# Shaping a minibinder for a glutathione-specific gamma-glutamylcyclotransferase

The target, a glutathione-specific gamma-glutamylcyclotransferase from Roseobacteraceae: MWVFGYGSLIWNPGFNYQERSVATLDDHHRSFCILSTSARGTPQQTGLGLALTKLPGAQCQGVAFHVSPQDQAPTLAYLREREAGVYLETIIDVSLTDGRIVPAVTFVADTGHTDFVGGLSQEEQAARISKASGQLGSNSDYLFSTVESLSAFGIKDVPMSKLAQHVRALVRKQNLP

The starting minibinder, 65 residues long: MRRRKTPLDRFFERIVRFRRRVRRYARKNPGSERAYRLSGRRERAFSLYLYLKTGNPNALSFFGP

Modelled complex:
Amino acid sequence: MWVFGYGSLIWNPGFNYQERSVATLDDHHRSFCILSTSARGTPQQTGLGLALTKLPGAQCQGVAFHVSPQDQAPTLAYLREREAGVYLETIIDVSLTDGRIVPAVTFVADTGHTDFVGGLSQEEQAARISKASGQLGSNSDYLFSTVESLSAFGIKDVPMSKLAQHVRALVRKQNLP
Amino acid sequence: MRRRKTPLDRFFERIVRFRRRVRRYARKNPGSERAYRLSGRRERAFSLYLYLKTGNPNALSFFGP
């Protein structure tokens, strides 16, 4: 069984795996399109979380992890608890860097969920992320850590990097006396 | 071959049950301060579980698959 991570699963999978590869998922993109009302925001000042949504012609780079047959059941139980809420467990083909195409379990945004926020501009995302903070810390620190970790794995995401630059500027402005 | 449950396995099971309670409470009491605190308690409990499981001190960064 393969598991495809596009956010925190990349640097913190939390399950046993036999091998991993950078992988590409077609017709999907990574964006901040999930409301956060506890971890990275509050009900009064909502933050945003990362998700994967369908977008014809787009590509998303992440990491695919190969899980042994004996670890499959406990890995799925763990992932279902970790990704509970706004995500749908889905099996989709991903392309590995060595040319293999493998079916992988991943978690796509439930666009019908009340916490799904489609259609936000990068400016609207930046404004929310720059202001929100929750019980696990600021929304901006989450974004910055995500971009840094993607870069450490050799994964490029130009829109995400531009969003981080915009949020960094807003946070600096907010901290001026 | 059935593996014996560890203390970490038992902690995971408690987190699963607790999340179900928090979700049920939040549905009945949307936007309440108690629902917010319970959600945060679940998030911190899962972060601690990940830290104990992986030894990774940055386990609090589990948001988004």
């Amino acid at each position: 069984m393969w598991v495809f991570g596009y956010g925190s699963l990349i640097w913190n999978p939390g399950f046993n795996y036999q091998e991993r590869s950078v992988a590409t998922l077609d017709d999907h993109h990574r964006s901040f399109c999930i409301l956060s009302t506890s971890a990275r925001g509050t009900p009064q000042q909502t933050g945003l979380g990362l998700a994967l949504t369908k977008l014809p012609g787009a590509q998303c780079q992440g990491v695919a992890f190969h899980v042994s047959p004996q670890d499959q059941a406990p890995t799925l139980a763990y992932l279902r608890e970790r990704e509970a809420g706004v995500y749908l467990e889905t099996i989709i083909d991903v392309s590995l860097t060595d040319g293999r195409i493998v079916p992988a379990v991943t978690f796509v945004a439930d666009t019908g969920h009340t916490d799904f926020v489609g259609g936000l501009s990068q400016e609207e995302q930046a404004a929310r992320i720059s202001k929100a903070s929750g019980q696990l810390g600021s929304n901006s620190d989450y974004l910055f850590s995500t971009v840094e970790s993607l870069s450490a794995f050799g994964i490029k995401d130009v829109p995400m990097s531009k969003l981080a630059q915009h949020v960094r500027a807003l946070v600096r402005k907010q901290n001026l006396p | 071959m059935r593996r014996r449950k560890t203390p970490l396995d038992r902690f995971f099971e408690r987190i699963v049950r607790f999340r179900r309670r928090v979700r049920r409470y939040a549905r009945k009491n949307p936007g309440s301060e108690r629902a917010y605190r319970l959600s945060g308690r679940r998030e911190r409990a899962f972060s601690l579980y990940l830290y104990l499981k992986t030894g990774n001190p940055n386990a609090l960064s589990f948001f988004g698959p």

The site includes a target helix bearing Ala77, Tyr78, Glu81 and Arg82, plus target loops around Asn12, Arg40 and Gln135. The binder's first helix rests on that target helix, its second spans helix and loops, and its tail reaches toward the target's Tyr6 and Tyr87.

All structures and binding effects here are predictions, so experiments might disagree. Each variant is built on the best design so far, called the parent.

## The first helix and the tail

Problem: Do glutamate in place of Phe12, serine in place of Phe62 and tryptophan in place of Phe63 compromise recognition of the target?

Solution: Yes, predicted recognition is badly compromised. In the parent, Phe12 lies against the target's Ala77, Tyr78 and Glu81, Phe62 against its Arg82, and Phe63 against its Arg40 and Tyr142. The variant has no reliable placement, and any of the swaps could be responsible.

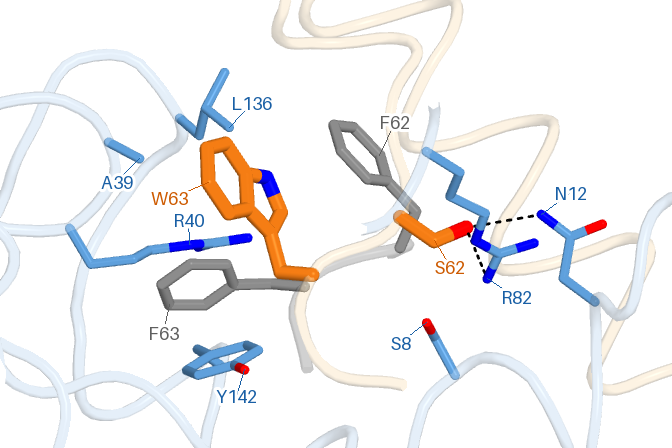
Tryptophan in place of Phe63 and serine in place of Phe62, with old side chains gray, new ones orange and target residues, including Arg40, Arg82 and Tyr142, blue. Only one of the repeated predictions is pictured each time, with dashes for its possible hydrogen bonds; the description keeps to bonds found in a majority of the models.

Problem: My budget only covers improved binding. Does a variant with tyrosine in place of Phe12, leucine in place of Phe46 and isoleucine in place of Pro65 qualify?

Solution: It doesn't; predicted binding drops sharply. The parent's Phe46 covers target Tyr78, Glu81 and Arg82, while Pro65 nestles among target Tyr6, Glu83, Tyr87 and Phe107. Disturbing these patches along with Phe12 may explain why no convincing complex emerges.

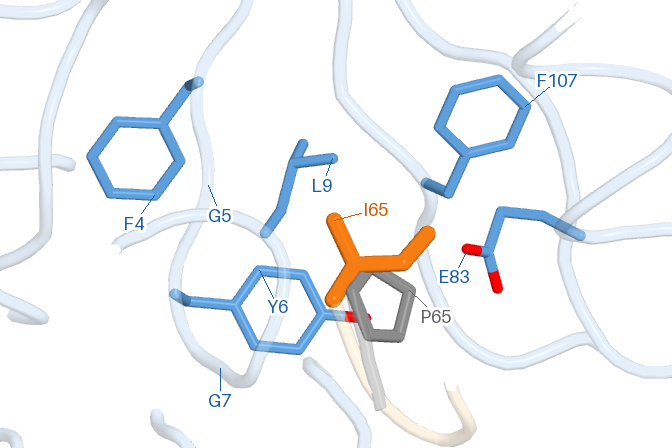
Isoleucine in place of Pro65, near target Tyr6, Glu83 and Phe107.

Problem: Is glycine in place of Phe12 better, worse or the same for binding?

Solution: Much worse, by prediction, with no dependable pose. Glycine has no side chain to cover target Ala77, Tyr78 and Glu81, and it also tends to loosen helices. Either effect could matter.

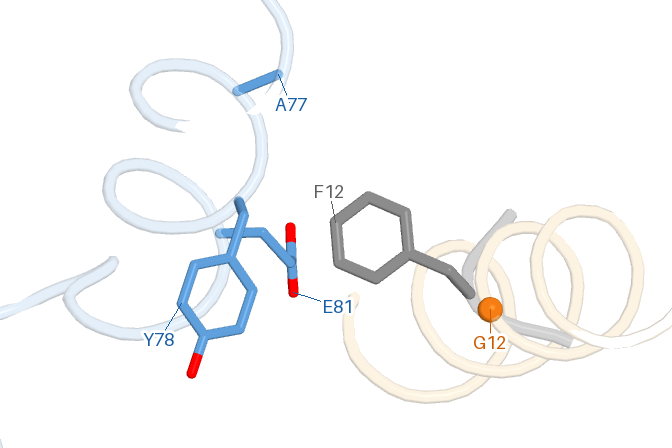
Glycine in place of Phe12, beside target Ala77, Tyr78 and Glu81.

## The second helix and its surroundings

Problem: Any binding penalty from threonine in place of Ser39?

Solution: Yes, a large predicted penalty. Ser39 only grazes target Ser38 and Gln135, so the contacts don't explain why the variant cannot be placed with confidence. Threonine's branched side chain may fit this helix poorly.

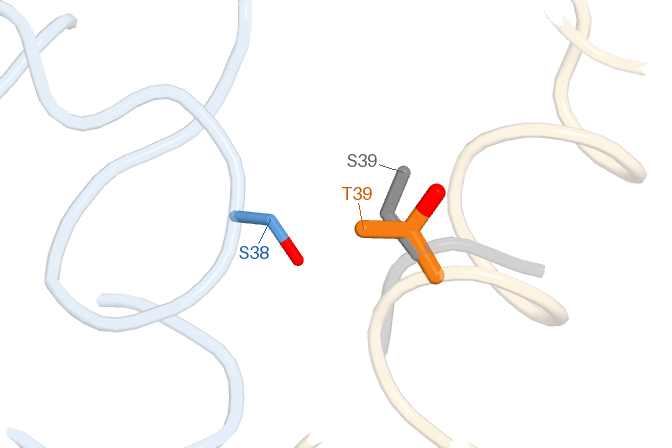
Threonine in place of Ser39, beside target Ser38.

Problem: How does phenylalanine in place of Tyr36 compare with the parent in affinity?

Solution: It is predicted to fall far short. Tyr36 lies across target Thr37, Ser38, Thr42, Pro43 and Gln135, and its backbone hydrogen-bonds to that glutamine. Removing just the hydroxyl leaves the pose uncertain, suggesting that a ring alone is not enough.

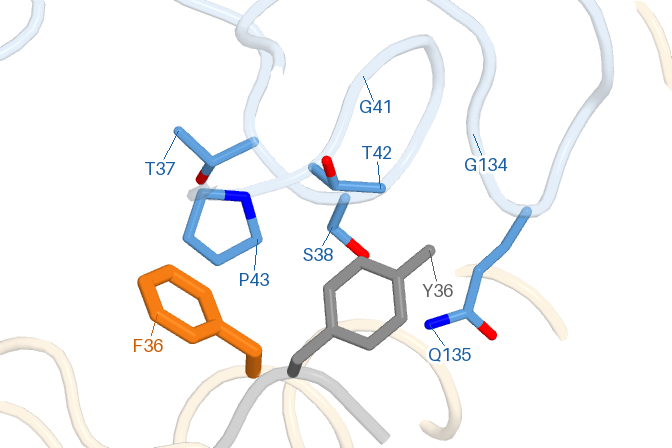
Phenylalanine in place of Tyr36, among target Thr37, Pro43 and Gln135.

Problem: Do serine in place of Arg44, histidine in place of Tyr49 and alanine in place of Thr54 compromise recognition?

Solution: Yes, modelled recognition suffers severely. In the parent, Arg44 hydrogen-bonds to target Gln135, Tyr49 leans on target Tyr78, and Thr54 brushes target Asn12 and Gly14. The smaller replacements may not reach those partners, though no trustworthy pose confirms this.

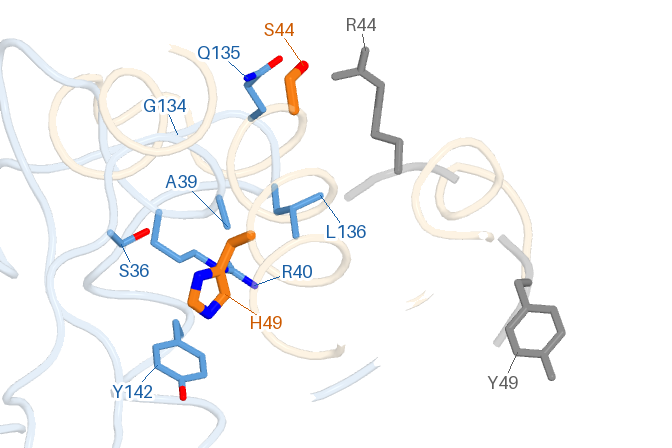
Serine in place of Arg44 and histidine in place of Tyr49, laid onto the parent's pose, with target Arg40, Gln135 and Leu136.

Problem: Does a variant with tyrosine in place of Arg42, phenylalanine in place of Leu48 and phenylalanine in place of Pro65 qualify for my budget?

Solution: It doesn't; predicted binding goes down. Tyr42 gives up arginine's salt bridge and hydrogen bond to target Glu81, and binder Phe46 also loses touch with that residue. Position 48 makes no lasting contact either way. Phe65 adds packing against target Leu9 and Leu79 but leaves Tyr87. New hydrogen bonds to target Gly7, Trp11 and Asn12 apparently cannot compensate.

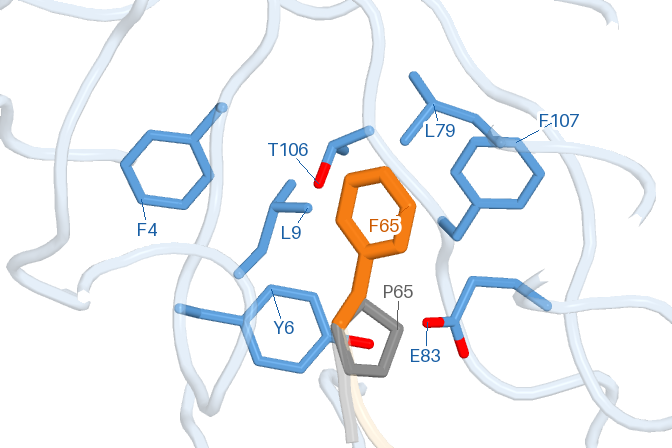
Phenylalanine in place of Pro65, among target Tyr6, Leu9, Leu79 and Phe107.

Problem: Is alanine in place of Ser47 better, worse or the same for binding?

Solution: Better, by prediction, and this variant becomes the parent. Ser47 skims target Leu136, while Ala47 has no persistent contact, so the interface offers little explanation. Alanine favors helices and may steady this one.

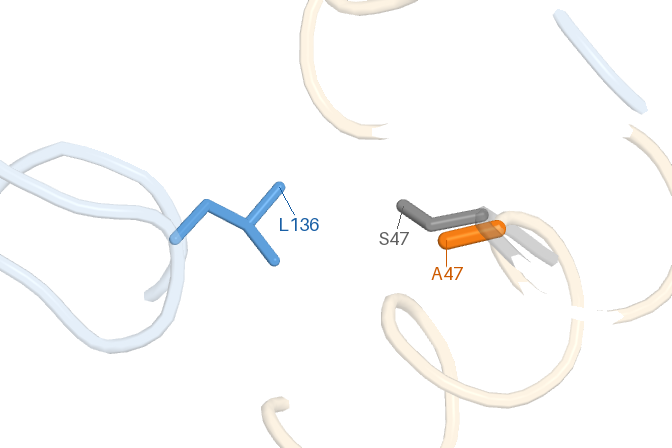
Alanine in place of Ser47, near target Leu136.

Problem: Any binding penalty from methionine in place of Arg3, lysine in place of Arg42 and tyrosine in place of Leu50?

Solution: None; it's a predicted bonus, and all three swaps carry forward. Positions 3 and 42 have no steady hold on the target in this parent or the variant. Leu50 meets target Asn12 and Tyr78, whereas Tyr50 meets Gly14 and Tyr78. Binder Lys53 moves from target Gly14 to Tyr78 as binder Tyr49 lets go. The broader ring at 50 plausibly helps, but it is not tested alone.

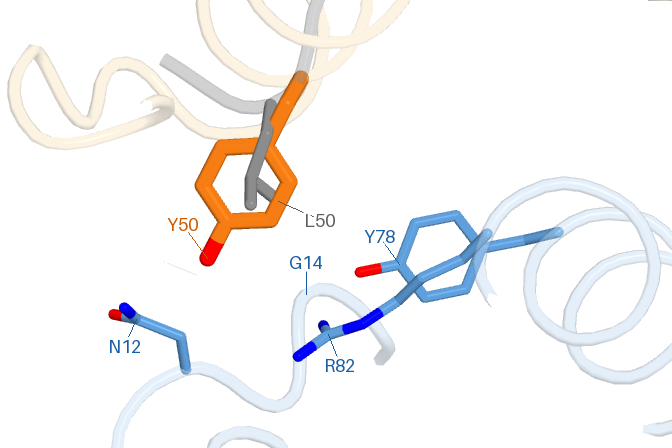
Tyrosine in place of Leu50, with target Asn12, Gly14 and Tyr78.

Problem: How does a variant with tyrosine in place of Phe12, aspartate in place of Gly31 and glycine in place of Ser39 compare with the parent?

Solution: Its computed affinity falls far short, and its placement is unresolved. Tyrosine adds a hydroxyl where Phe12 meets the target helix. Gly31 and Ser39 scarcely reach target Pro43 and Ser38, respectively, so any harm from those swaps may come through the binder's shape.

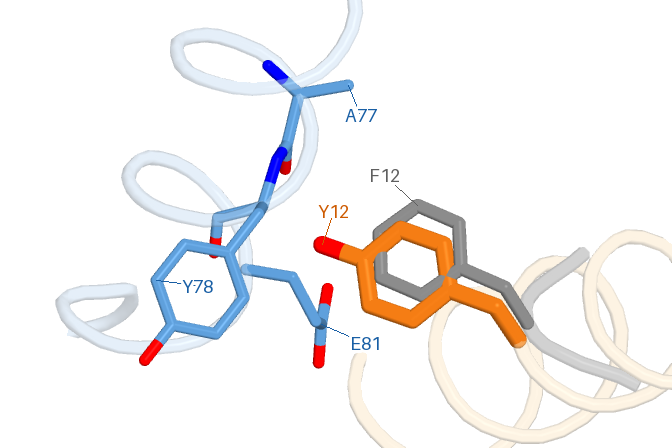
Tyrosine in place of Phe12, laid onto the parent's pose beside target Ala77, Tyr78 and Glu81.

## The tail and the target's Arg40 loop

Problem: Do glutamate in place of Asn56, isoleucine in place of Phe63 and lysine in place of Pro65 compromise recognition?

Solution: No, predicted recognition improves, making this the parent. Glu56 loses asparagine's hydrogen bond to target Asn12, and the tail shifts. Ile63 gives up phenylalanine's packing and its backbone bonds to target Ser8 and Tyr142. Instead, the backbones of binder Leu60, Ser61 and Ile63 hydrogen-bond to target Arg40.

Lys65 leaves proline's niche by target Tyr6 and Phe107, lies against target Ile34 and Tyr87, and bonds through its backbone to target Ser36 and Ala39. Binder Tyr50 also gains a hydrogen bond to the backbone of target Asn12. The new network may outweigh the losses, though no single swap can claim the credit.

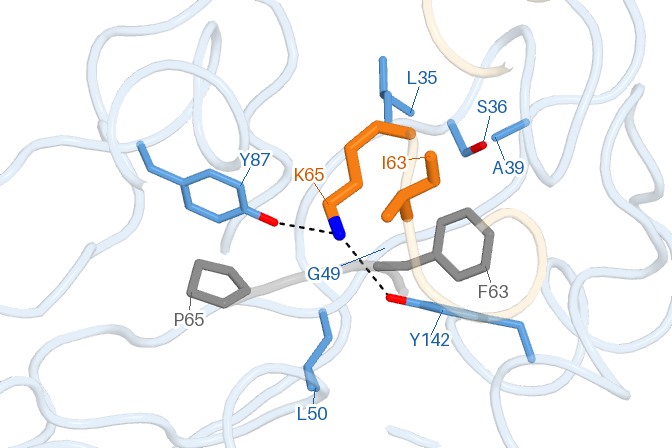
Lysine in place of Pro65 and isoleucine in place of Phe63, with the old binder laid onto the new pose near target Ser36, Ala39, Tyr87 and Tyr142.

## Around the target's Gln135 and Tyr78

Problem: Does threonine in place of Tyr36 earn a share of my budget?

Solution: It doesn't; predicted binding plunges, with no credible pose. In this parent, Tyr36 covers the target loop from Thr37 to Pro43 and hydrogen-bonds to target Gln135 through both backbone and hydroxyl. Threonine is probably too short to do all that.

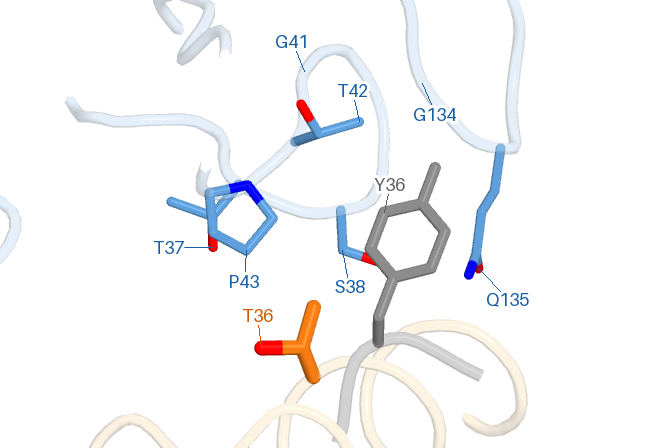
Threonine in place of Tyr36, with target Thr37, Pro43 and Gln135.

Problem: Is binding better, worse or the same with asparagine in place of Arg19, asparagine in place of Tyr50 and histidine in place of Lys53?

Solution: It is expected to be far worse. The parent's Arg19 forms a salt bridge with target Glu81, while Tyr50 and Lys53 press against target Tyr78. The variant's pose is uncertain, but neutral asparagine cannot keep that bridge, and shorter side chains may sacrifice the packing.

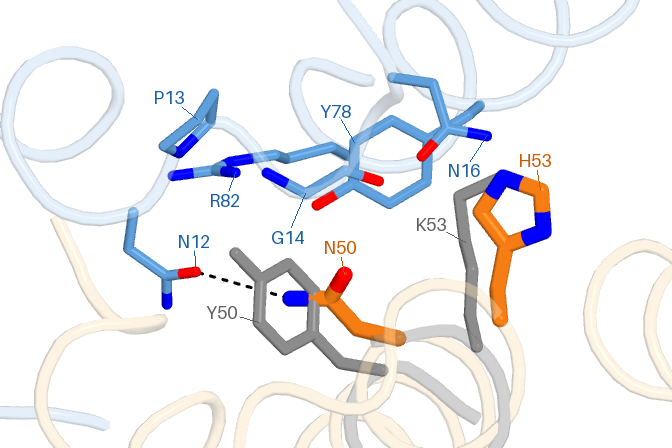
Asparagine in place of Tyr50 and histidine in place of Lys53, near target Asn12, Gly14 and Tyr78.

Problem: Any binding penalty from leucine in place of Tyr36, glutamate in place of Tyr50 and glutamine in place of Lys65?

Solution: Yes, a heavy computed penalty, and no reliable complex. Both tyrosines combine ring packing with a hydrogen bond to the target's backbone, which their replacements are unlikely to reproduce. Glutamine could in principle keep Lys65's backbone bonds, but its own effect is unknown.

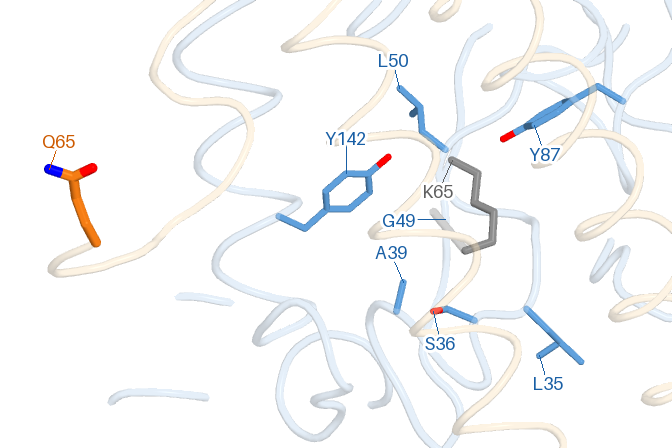
Glutamine in place of Lys65, laid onto the parent's pose near target Ser36, Ala39 and Tyr87.

Problem: How does a variant with valine in place of Tyr50, arginine in place of Glu56 and phenylalanine in place of Ser61 compare with the parent?

Solution: Its modelled affinity falls far short. Val50 keeps target Tyr78 but loses Gly14 and the bond to Asn12. Arg56, like glutamate, only brushes the target. Binder positions 60 and 61 lose their backbone bonds to target Arg40, and packing on target Leu136 and Tyr78 thins. These losses probably add up.

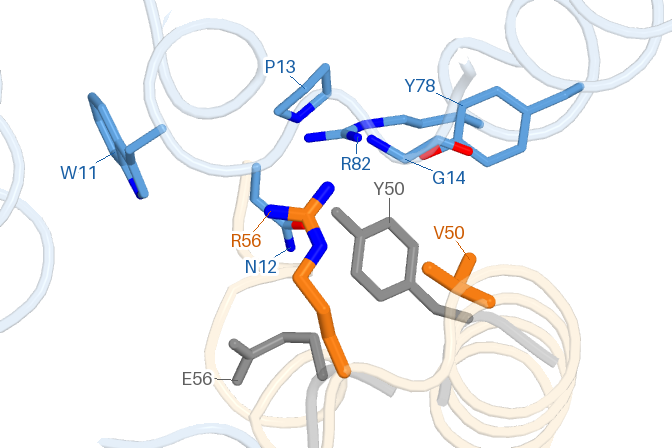
Valine in place of Tyr50 and arginine in place of Glu56, with target Asn12, Gly14 and Tyr78.

Problem: Do leucine in place of Tyr36, tyrosine in place of Arg37 and isoleucine in place of Glu56 compromise recognition?

Solution: Yes, predicted recognition is severely compromised, leaving no clear pose. Arg37 and Glu56 make only glancing contact with target Gln135 and Asn12, respectively. Losing Tyr36 is the likeliest cause, given how the single swaps there fare.

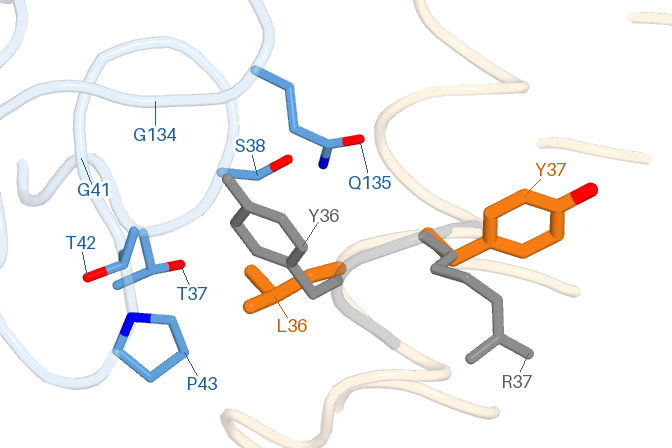
Leucine in place of Tyr36 and tyrosine in place of Arg37, laid onto the parent's pose with target Thr37, Pro43 and Gln135.

## The whole interface

The best design carries Met3, Lys42, Ala47, Tyr50, Glu56, Ile63 and Lys65. Its interface is confidently modelled, and it is predicted to bind far better than the start.

Its sequence: MRMRKTPLDRFFERIVRFRRRVRRYARKNPGSERAYRLSGRKERAFALYYYLKTGEPNALSFIGK

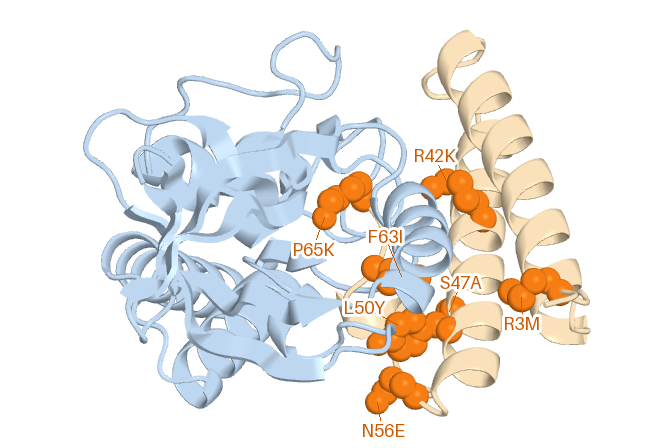
The final complex, with the target pale blue, the binder pale orange and side chains that differ from the start as orange spheres.

The predictions favor aromatic anchors on the binder: Phe12 and Phe46 against the target helix, Tyr36 with its hydroxyl at target Gln135, and Tyr50 between target Tyr78 and the Asn12 loop. Positive side chains at binder positions 19 and 23 pair with target Glu81, and alanine suits position 47. The favored tail offers backbone hydrogen bonds to target Ser36, Ala39 and Arg40, while its Phe62 and Lys65 supply packing.

The clearest things to avoid are glycine at binder position 12, threonine at 39 and replacing Tyr36, even with phenylalanine. Replacing Tyr50 also looks risky, though that evidence comes only from combined swaps.